# Designing a minibinder against a tail assembly chaperone

The target was a tail assembly chaperone from an unclassified Pseudonocardia, possibly one domain of it.

Target sequence: MSTPVPNRKERRSWNRMVAEARNVTAEIPVTDEPGDVVVVHIPTAESLQSLQELQRKGDFAGAVSVLIGKDNYERLARAARGGARPDDDADDKAEGGAPFTAWRDLIVDVMTDLNLGGPGASPER

Starting binder: SEAEELLKKLEKLIEFVKKLIEKLKKEKPEMKKELDETLELVEEVEKEVKKIKKEEDKDLEKIKYLYRRTMGILFFLYIIFGVGKEIAEFFAKN

Co-folded model of the target and the binder:
């Protein structure tokens, strides 16, 4: 008498889930020059944990950096200031370099492309 | 049909996002202009939904895109303003 063998055909392995998630990107052109893009990946769960503290502090730059990556944030902020390297003490008001609505539109576009759906809104595949 | 089911979910999501923006405008009147401008993005999606409702054959891929777009706006509000409790309650209900 044989026992049934469990069948796991419908569940992806963890490593496959990670690889598939890493392939999801949003590409944002920085300038009109071809190939001048930043690539945004799905944030890690660890980086998203810091988001709540940044929101409580009102740290806009930090929150955006969690979403798109610190290097990408700094590159976009530098481009908004005309390409100059940031001077750490030059102007605190110009931390992002771009108007609020530009950052809003970027975040909306990134989230649309990544299809994250926001907190608690992960659709069925 | 799948398109009609997703369209209904999208309409509920749009209504929720609009209400959330109105709530945030009351809580943060210093950001009223920015929130009104964000409401315009939601209204653009709503216009496209109204066009789709008039069509005999509803375009599922466009509805999926509009849903993702509306979720993107919601996530923007979450990133900037938090509002996680309101968002969690909405999705628990739906």
């Amino acid at each position: 008498m044989s026992t049934p063998v469990p069948n796991r055909k419908e569940r992806r392995s963890w490593n496959r889930m990670v690889a598939e998630a890493r392939n999801v990107t949003a590409e944002i052109p920085v300038t009109d020059e071809p190939g001048d893009v930043v690539v945004v990946h799905i944030p890690t769960a660890e980086s998203l944990q810091s988001l709540q503290e940044l929101q409580r502090k009102g740290d806009f730059a930090g929150a955006v950096s969690v979403l798109i990556g610190k290097d990408n944030y700094e590159r976009l902020a530098r481009a908004a200031r005309g390409g100059a390297r940031p001077d750490d003490d030059a102007d605190d008001k110009a931390e992002g370099g771009a108007p609020f609505t530009a950052w809003r539109d970027l975040i909306v576009d990134v989230m649309t492309d990544l299809n994250l759906g926001g907190p608690g809104a992960s659709p069925e595949r | 049909s799948e398109a009609e089911e997703l369209l209904k979910k999208l309409e509920k999501l749009i209504e929720f996002v609009k209400k959330l923006i109105e709530k945030l405008k009351k809580e943060k009147p210093e950001m009223k202009k920015e929130l009104d401008e964000t409401l315009e993005l939601v209204e653009e999606v709503e216009k496209e939904v109204k066009k789709i409702k008039k069509e005999e054959d509803k375009d599922l891929e466009k509805i999926k895109y509009l849903y993702r777009r509306t979720m993107g706006i919601l996530f923007f509000l979450y990133i900037i303003f938090g509002v996680g409790k309101e968002i969690a309650e909405f999705f628990a209900k739906n």

All structures and changes in binding were predicted computationally, and none was confirmed by measurement.

## Step 1: Y78W and I80V

With Y78W and I80V, binding was predicted to be comparable, so the starting binder remained the parent sequence, the best design so far. Like the tyrosine before it, binder Trp78 lay against target Leu51 and made a backbone hydrogen bond with target Gln55. Binder Val80 preserved the isoleucine's contact with target Phe60.

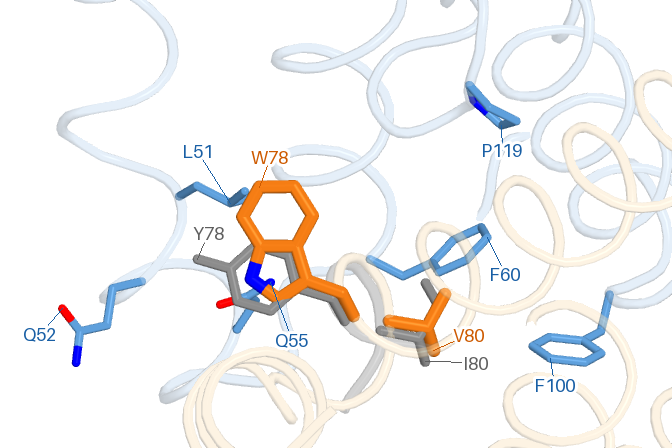
Y78W and I80V near target Leu51, Gln55 and Phe60, with old side chains gray, new ones orange and target residues blue. Only one of the repeated predictions is pictured each time, with dashes for its possible hydrogen bonds; the discussion ignores those that don't recur across predictions.

## Step 2: F76E

The F76E substitution seemed to hurt predicted binding badly and was dropped. Binder Phe76, in helix 3, had nestled among target Phe100, Arg104, Ile107 and Val108, whereas the variant could not be placed reliably. Burying a carboxylate on this largely hydrophobic surface was probably too costly.

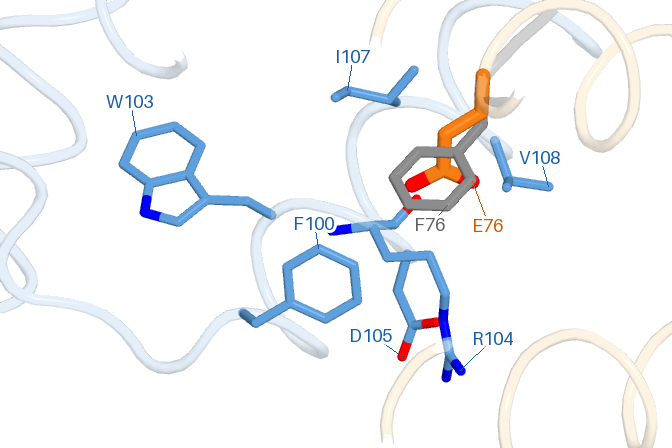
F76E, overlaid on the parent's pose, near target Phe100, Arg104, Ile107 and Val108.

## Step 3: F76W and Y78A

For F76W with Y78A, computed binding was much lower, and the pair was discarded. No dependable complex emerged. Tryptophan may have crowded the site beside target Ile107, or alanine may have left target Leu51 uncovered.

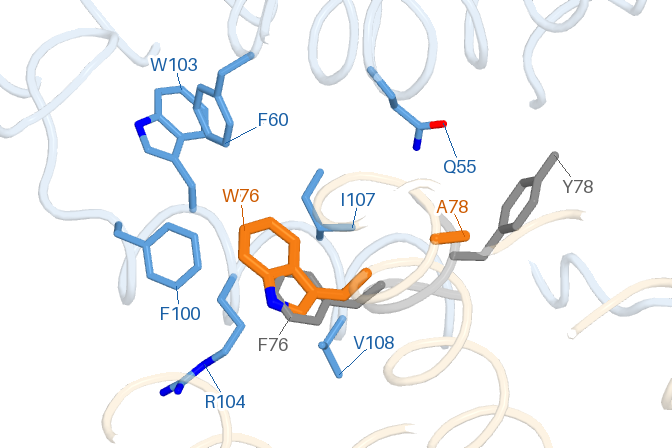
F76W and Y78A near target Gln55, Phe100 and Ile107.

## Step 4: R69S and G72Y

Predicted affinity following R69S and G72Y fell sharply, leaving the pose uncertain, and neither was kept. Binder Arg69 had touched target Val108 and formed a salt bridge with target Asp109. Binder Gly72 had just grazed target Val108, Met111 and Thr112, so a tyrosine there may have lacked room.

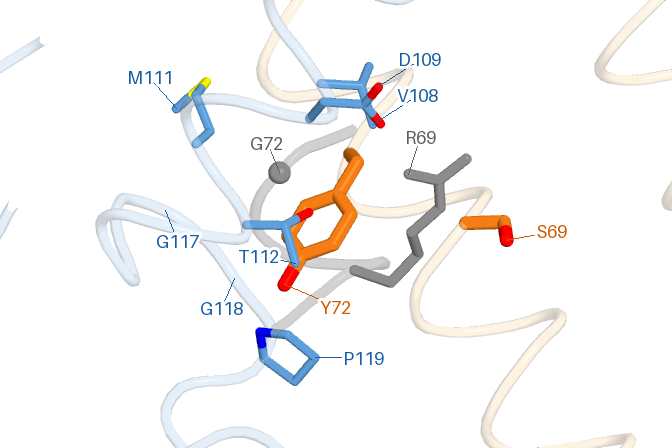
R69S and G72Y near target Val108, Asp109, Met111 and Thr112.

## Step 5: I79N

With I79N, binding was expected to be far poorer, and the parent sequence stood. Binder Ile79 had rested on target Ala63 and Leu67, with a backbone hydrogen bond to target Gln55. The variant had no convincing pose, probably because a polar amide suited that nonpolar patch poorly.

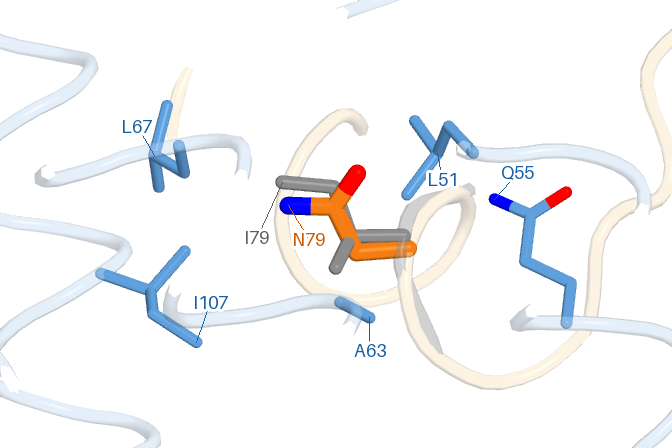
I79N, overlaid on the parent's pose, near target Gln55, Ala63 and Leu67.

## Step 6: F75K and F76W

Together, F75K and F76W appeared very damaging to modelled binding and were rejected. Binder Phe75 had leaned on target Met111. A charge there, extra bulk at binder position 76, or both could explain why the variant found no reliable placement.

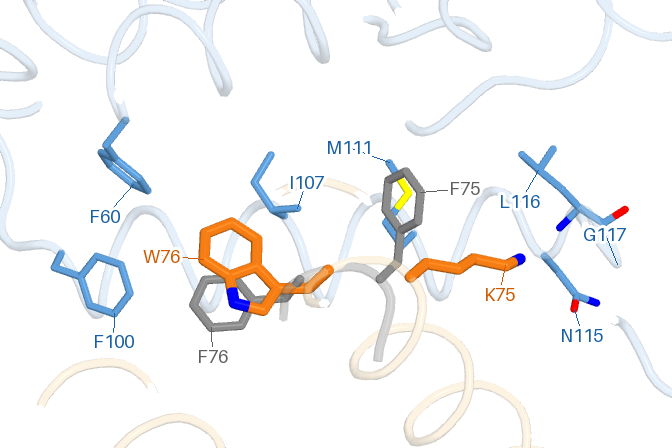
F75K and F76W near target Phe100, Ile107 and Met111.

## Step 7: R69Y, I80T and F91Y

For R69Y, I80T and F91Y, predicted binding held steady, and the parent sequence was retained. Binder Tyr69 still met target Val108 but gave up the salt bridge to target Asp109, suggesting that the bridge was dispensable here. Binder Thr80 only brushed target Phe60, and binder position 91 made no lasting contact with either side chain. New contacts from binder Phe75 to target Leu51 and Leu67 may have offset the losses.

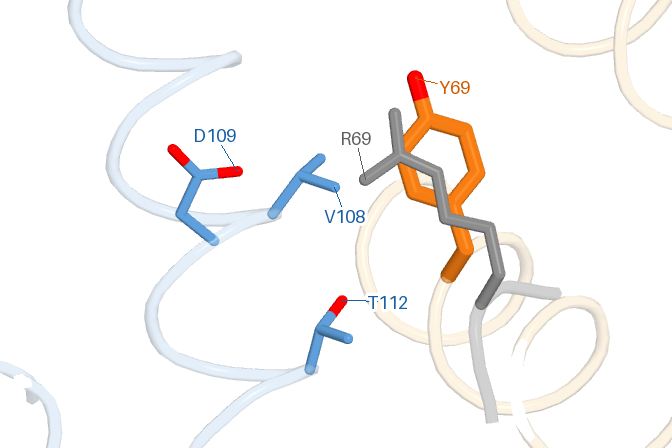
R69Y near target Val108, Asp109 and Thr112.

## Step 8: E34K, Y78F and I87K

Computed affinity following E34K, Y78F and I87K was far lower, and the set was abandoned. Binder Glu34, in helix 2, had touched target Phe100, and binder Tyr78 had covered target Leu51. Binder Ile87 had no regular target partner, though a lysine could have disturbed the binder's own fold. Without a trustworthy pose, the cause remained open.

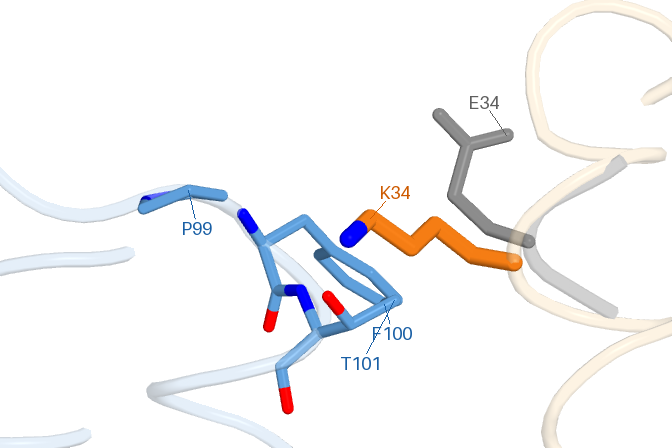
E34K, overlaid on the parent's pose, near target Pro99, Phe100 and Thr101.

## Step 9: E37D, F76L and I80S

With E37D, F76L and I80S, binding was predicted to be poorer, so none was adopted. Binder Asp37 kept the backbone hydrogen bond with target Arg104. Binder Leu76 held target Arg104, Ile107 and Val108 but no longer reached Phe100, while the small, polar Ser80 scarcely met target Phe60. Binder residues 78 and 79 also lost their hydrogen bonds to target Gln55, suggesting that this end of the helix had loosened.

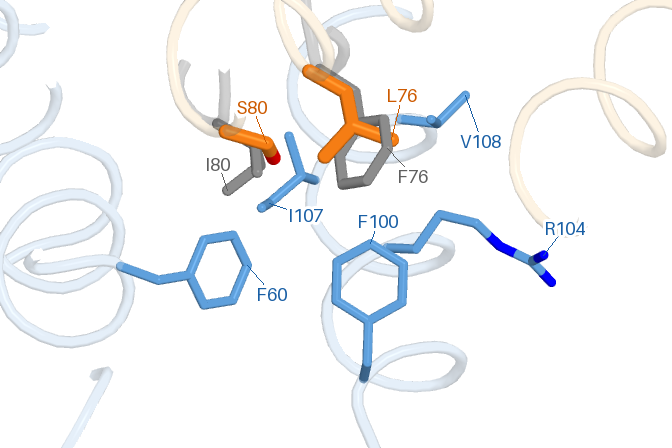
F76L and I80S near target Phe60, Phe100 and Ile107.

## Step 10: R68K and F76L

The R68K and F76L pair seemed to help predicted binding and became part of the parent sequence. Binder Arg68 had touched target Asn115 and hydrogen-bonded to the backbone of Thr112, whereas lysine lay against target Leu116. Binder Leu76 again let go of target Phe100, but this time binder Glu37 picked up that ring, and binder Glu40 formed a salt bridge with target Arg104.

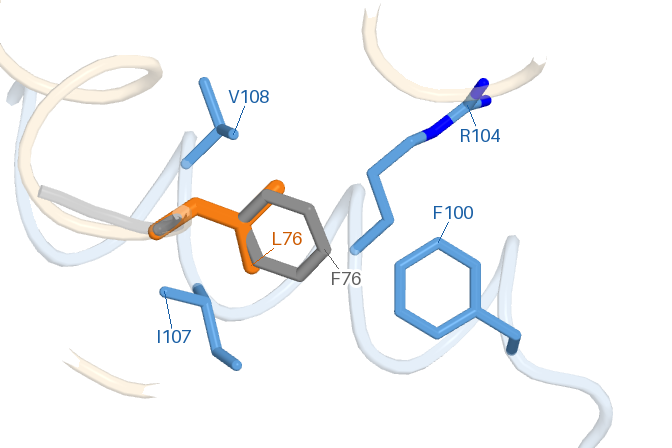
F76L near target Phe100, Arg104, Ile107 and Val108.

## Step 11: L76F

For the reversion L76F, modelled binding was lower, so leucine stayed. Binder Phe76 regained target Phe100, but binder Glu37 lost target Phe100 and Thr101, and the bridge from binder Glu40 to target Arg104 vanished. This single substitution isolated leucine's advantage, which perhaps came from letting helix 2 settle against the target.

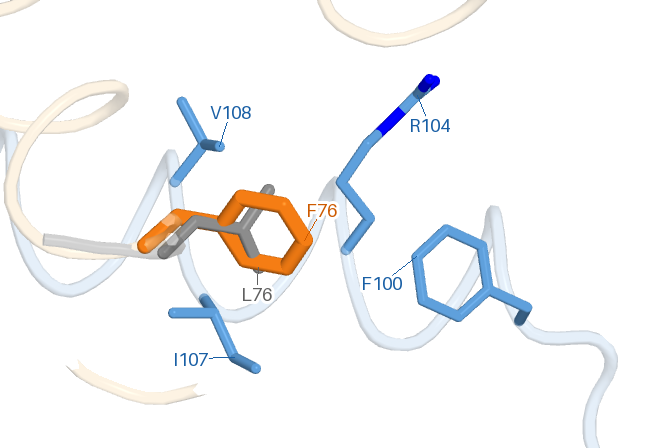
L76F near target Phe100, Arg104, Ile107 and Val108.

## Step 12: K68R, F75M and L76F

Predicted affinity following K68R, F75M and L76F turned out lower, and the parent sequence was unchanged. Binder Arg68 traded target Leu116 for Asn115, and binder Met75 kept target Met111 but lost Leu67. Binder Glu37 again parted from target Phe100, and binder Glu40 from target Arg104, so L76F alone might have explained the decline.

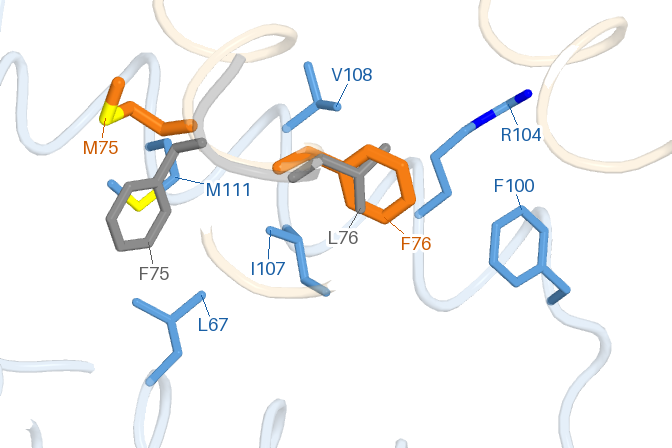
F75M and L76F near target Leu67, Phe100 and Met111.

## Step 13: F75R

With F75R, binding was expected to be much poorer, and the substitution was set aside. Binder Phe75 had sat against target Leu67 and Met111. Arginine found no stable partner and the binder shifted position, probably because that hydrophobic surface could not accommodate a long, charged side chain.

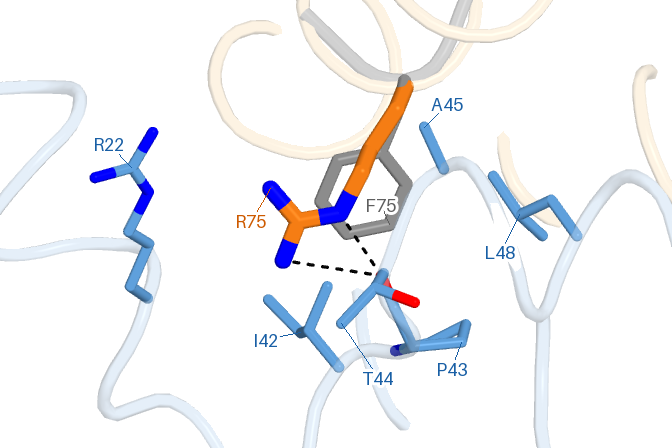
F75R, with the old binder overlaid on the new pose, near target Arg22, Ile42 and Leu48.

## Step 14: K68R, L76F and K85E

The combination of K68R, L76F and K85E seemed to hurt computed binding and was not kept. It amounted to the starting binder with a charge reversal at position 85, which made no consistent target contact. As with the earlier returns to Phe76, binder Glu37 lost target Phe100 and binder Glu40 lost target Arg104.

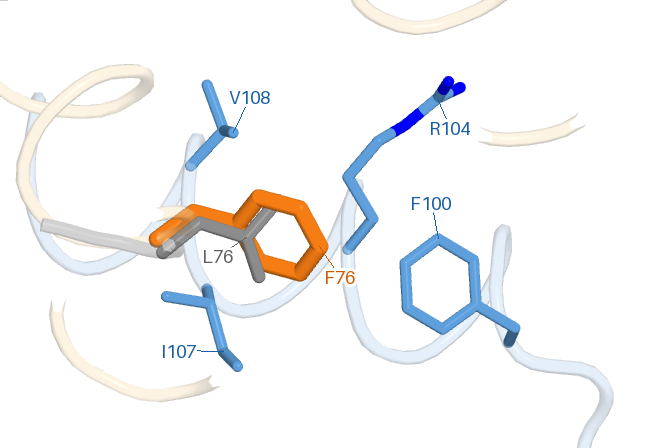
L76F near target Phe100, Arg104, Ile107 and Val108.

## Step 15: E34T

For E34T, predicted binding was far lower, so glutamate remained. Binder Thr34 still touched target Phe100. Nearby, binder Glu37 gained a salt bridge with target Arg104 but lost its backbone hydrogen bond there and its contacts with target Phe100 and Thr101. Helix 2 may have been seated differently, although the contacts did not fully explain so large a drop.

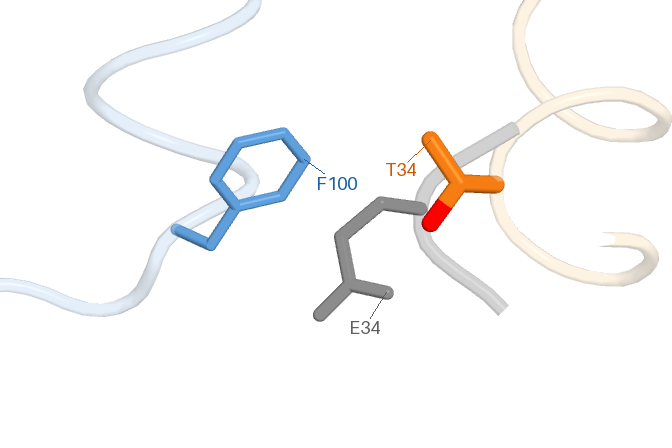
E34T beside target Phe100.

## Step 16: E34D, E40V and K68L

Modelled affinity following E34D, E40V and K68L dropped steeply, with no credible pose, and all were discarded. They shortened the binder side chain facing target Phe100, removed the acid paired with target Arg104 and replaced the lysine beside target Leu116. Their effects could not be separated, but every variant lacking binder Glu34 had now fared badly.

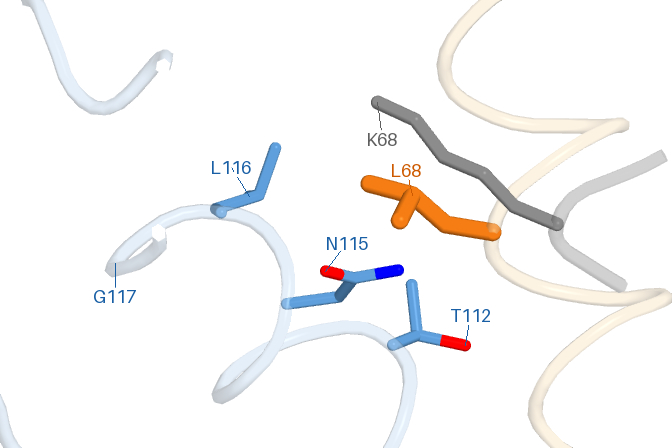
K68L near target Thr112, Asn115 and Leu116.

## Step 17: F75G

With F75G, binding was predicted to be better, and glycine entered the parent sequence. The binder's ring had contacted target Leu67 and Met111, whereas glycine only skimmed Met111, so the contacts did not explain the gain. Removing bulk may have eased the helix's fit. The trouble with arginine here was therefore unlikely to have been the loss of the ring.

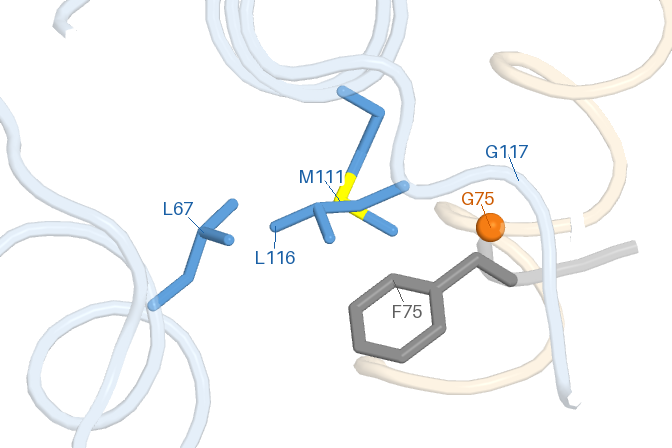
F75G near target Leu67 and Met111.

## Step 18: I80L, A88E and F91Y

The I80L, A88E and F91Y substitutions seemed to help predicted binding and were carried forward. Binder Leu80 kept the isoleucine's contacts with target Phe60 and Ile107 and added Phe100. In helix 4, binder Phe91 had only grazed target Pro119, while tyrosine lay along target Gly117, Gly118 and Pro119 and hydrogen-bonded to the Gly117 backbone. Binder Glu88 stayed clear of the target, like the alanine before it. No substitution could take sole credit, and F91Y had made no such contacts in step 7.

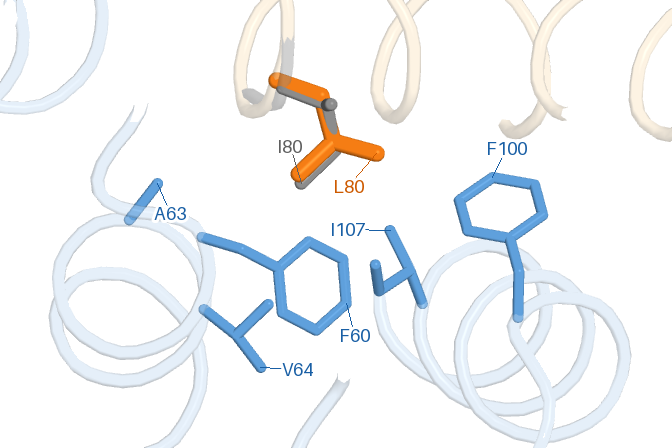
I80L near target Phe60, Phe100 and Ile107.

## The resulting design

The best design carried R68K, F75G, F76L, I80L, A88E and F91Y. Its predicted binding was far better than the starting binder's, and its interface was modelled with confidence.

Final binder: SEAEELLKKLEKLIEFVKKLIEKLKKEKPEMKKELDETLELVEEVEKEVKKIKKEEDKDLEKIKYLYKRTMGILGLLYILFGVGKEIEEFYAKN

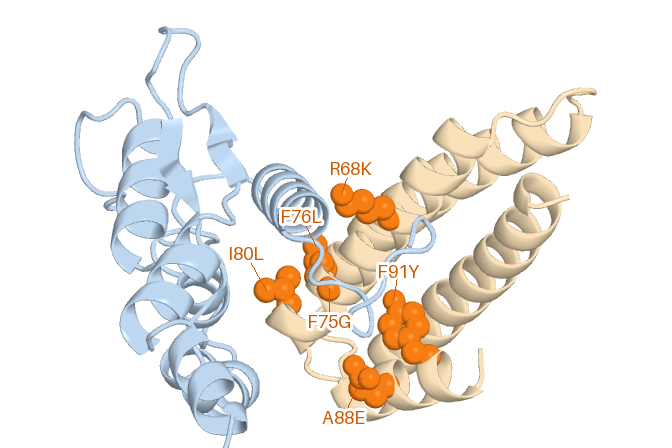
The final complex, with the target pale blue, the binder pale orange and side chains that differ from the start as orange spheres.

## What the predictions favored

The predictions favored medium-sized aliphatic side chains at the center of binder helix 3: Leu76 against target Arg104, Ile107 and Val108, Ile79 against target Ala63, Leu67 and Met111, and Leu80 against target Phe60, Phe100 and Ile107. Binder position 78 appeared to accept tyrosine or tryptophan beside target Leu51, and position 75 did best as glycine.

Around this core, the best model used binder Glu34 and Glu37 against target Phe100, and binder Glu40 paired with target Arg104. Binder Arg69 bridged to target Asp109 but seemed replaceable by tyrosine. Binder Lys68, finally resting on target Thr112, and Tyr91, along the target's Gly117 loop, completed the main contacts, although neither was tested alone.

The clearest things to avoid were arginine at binder position 75, glutamate or a return to phenylalanine at 76, asparagine at 79, and replacing Glu34, even though it sat near the like-charged target Glu95. Tryptophan at binder position 76 and tyrosine at 72 also looked risky, but were tried only alongside other substitutions.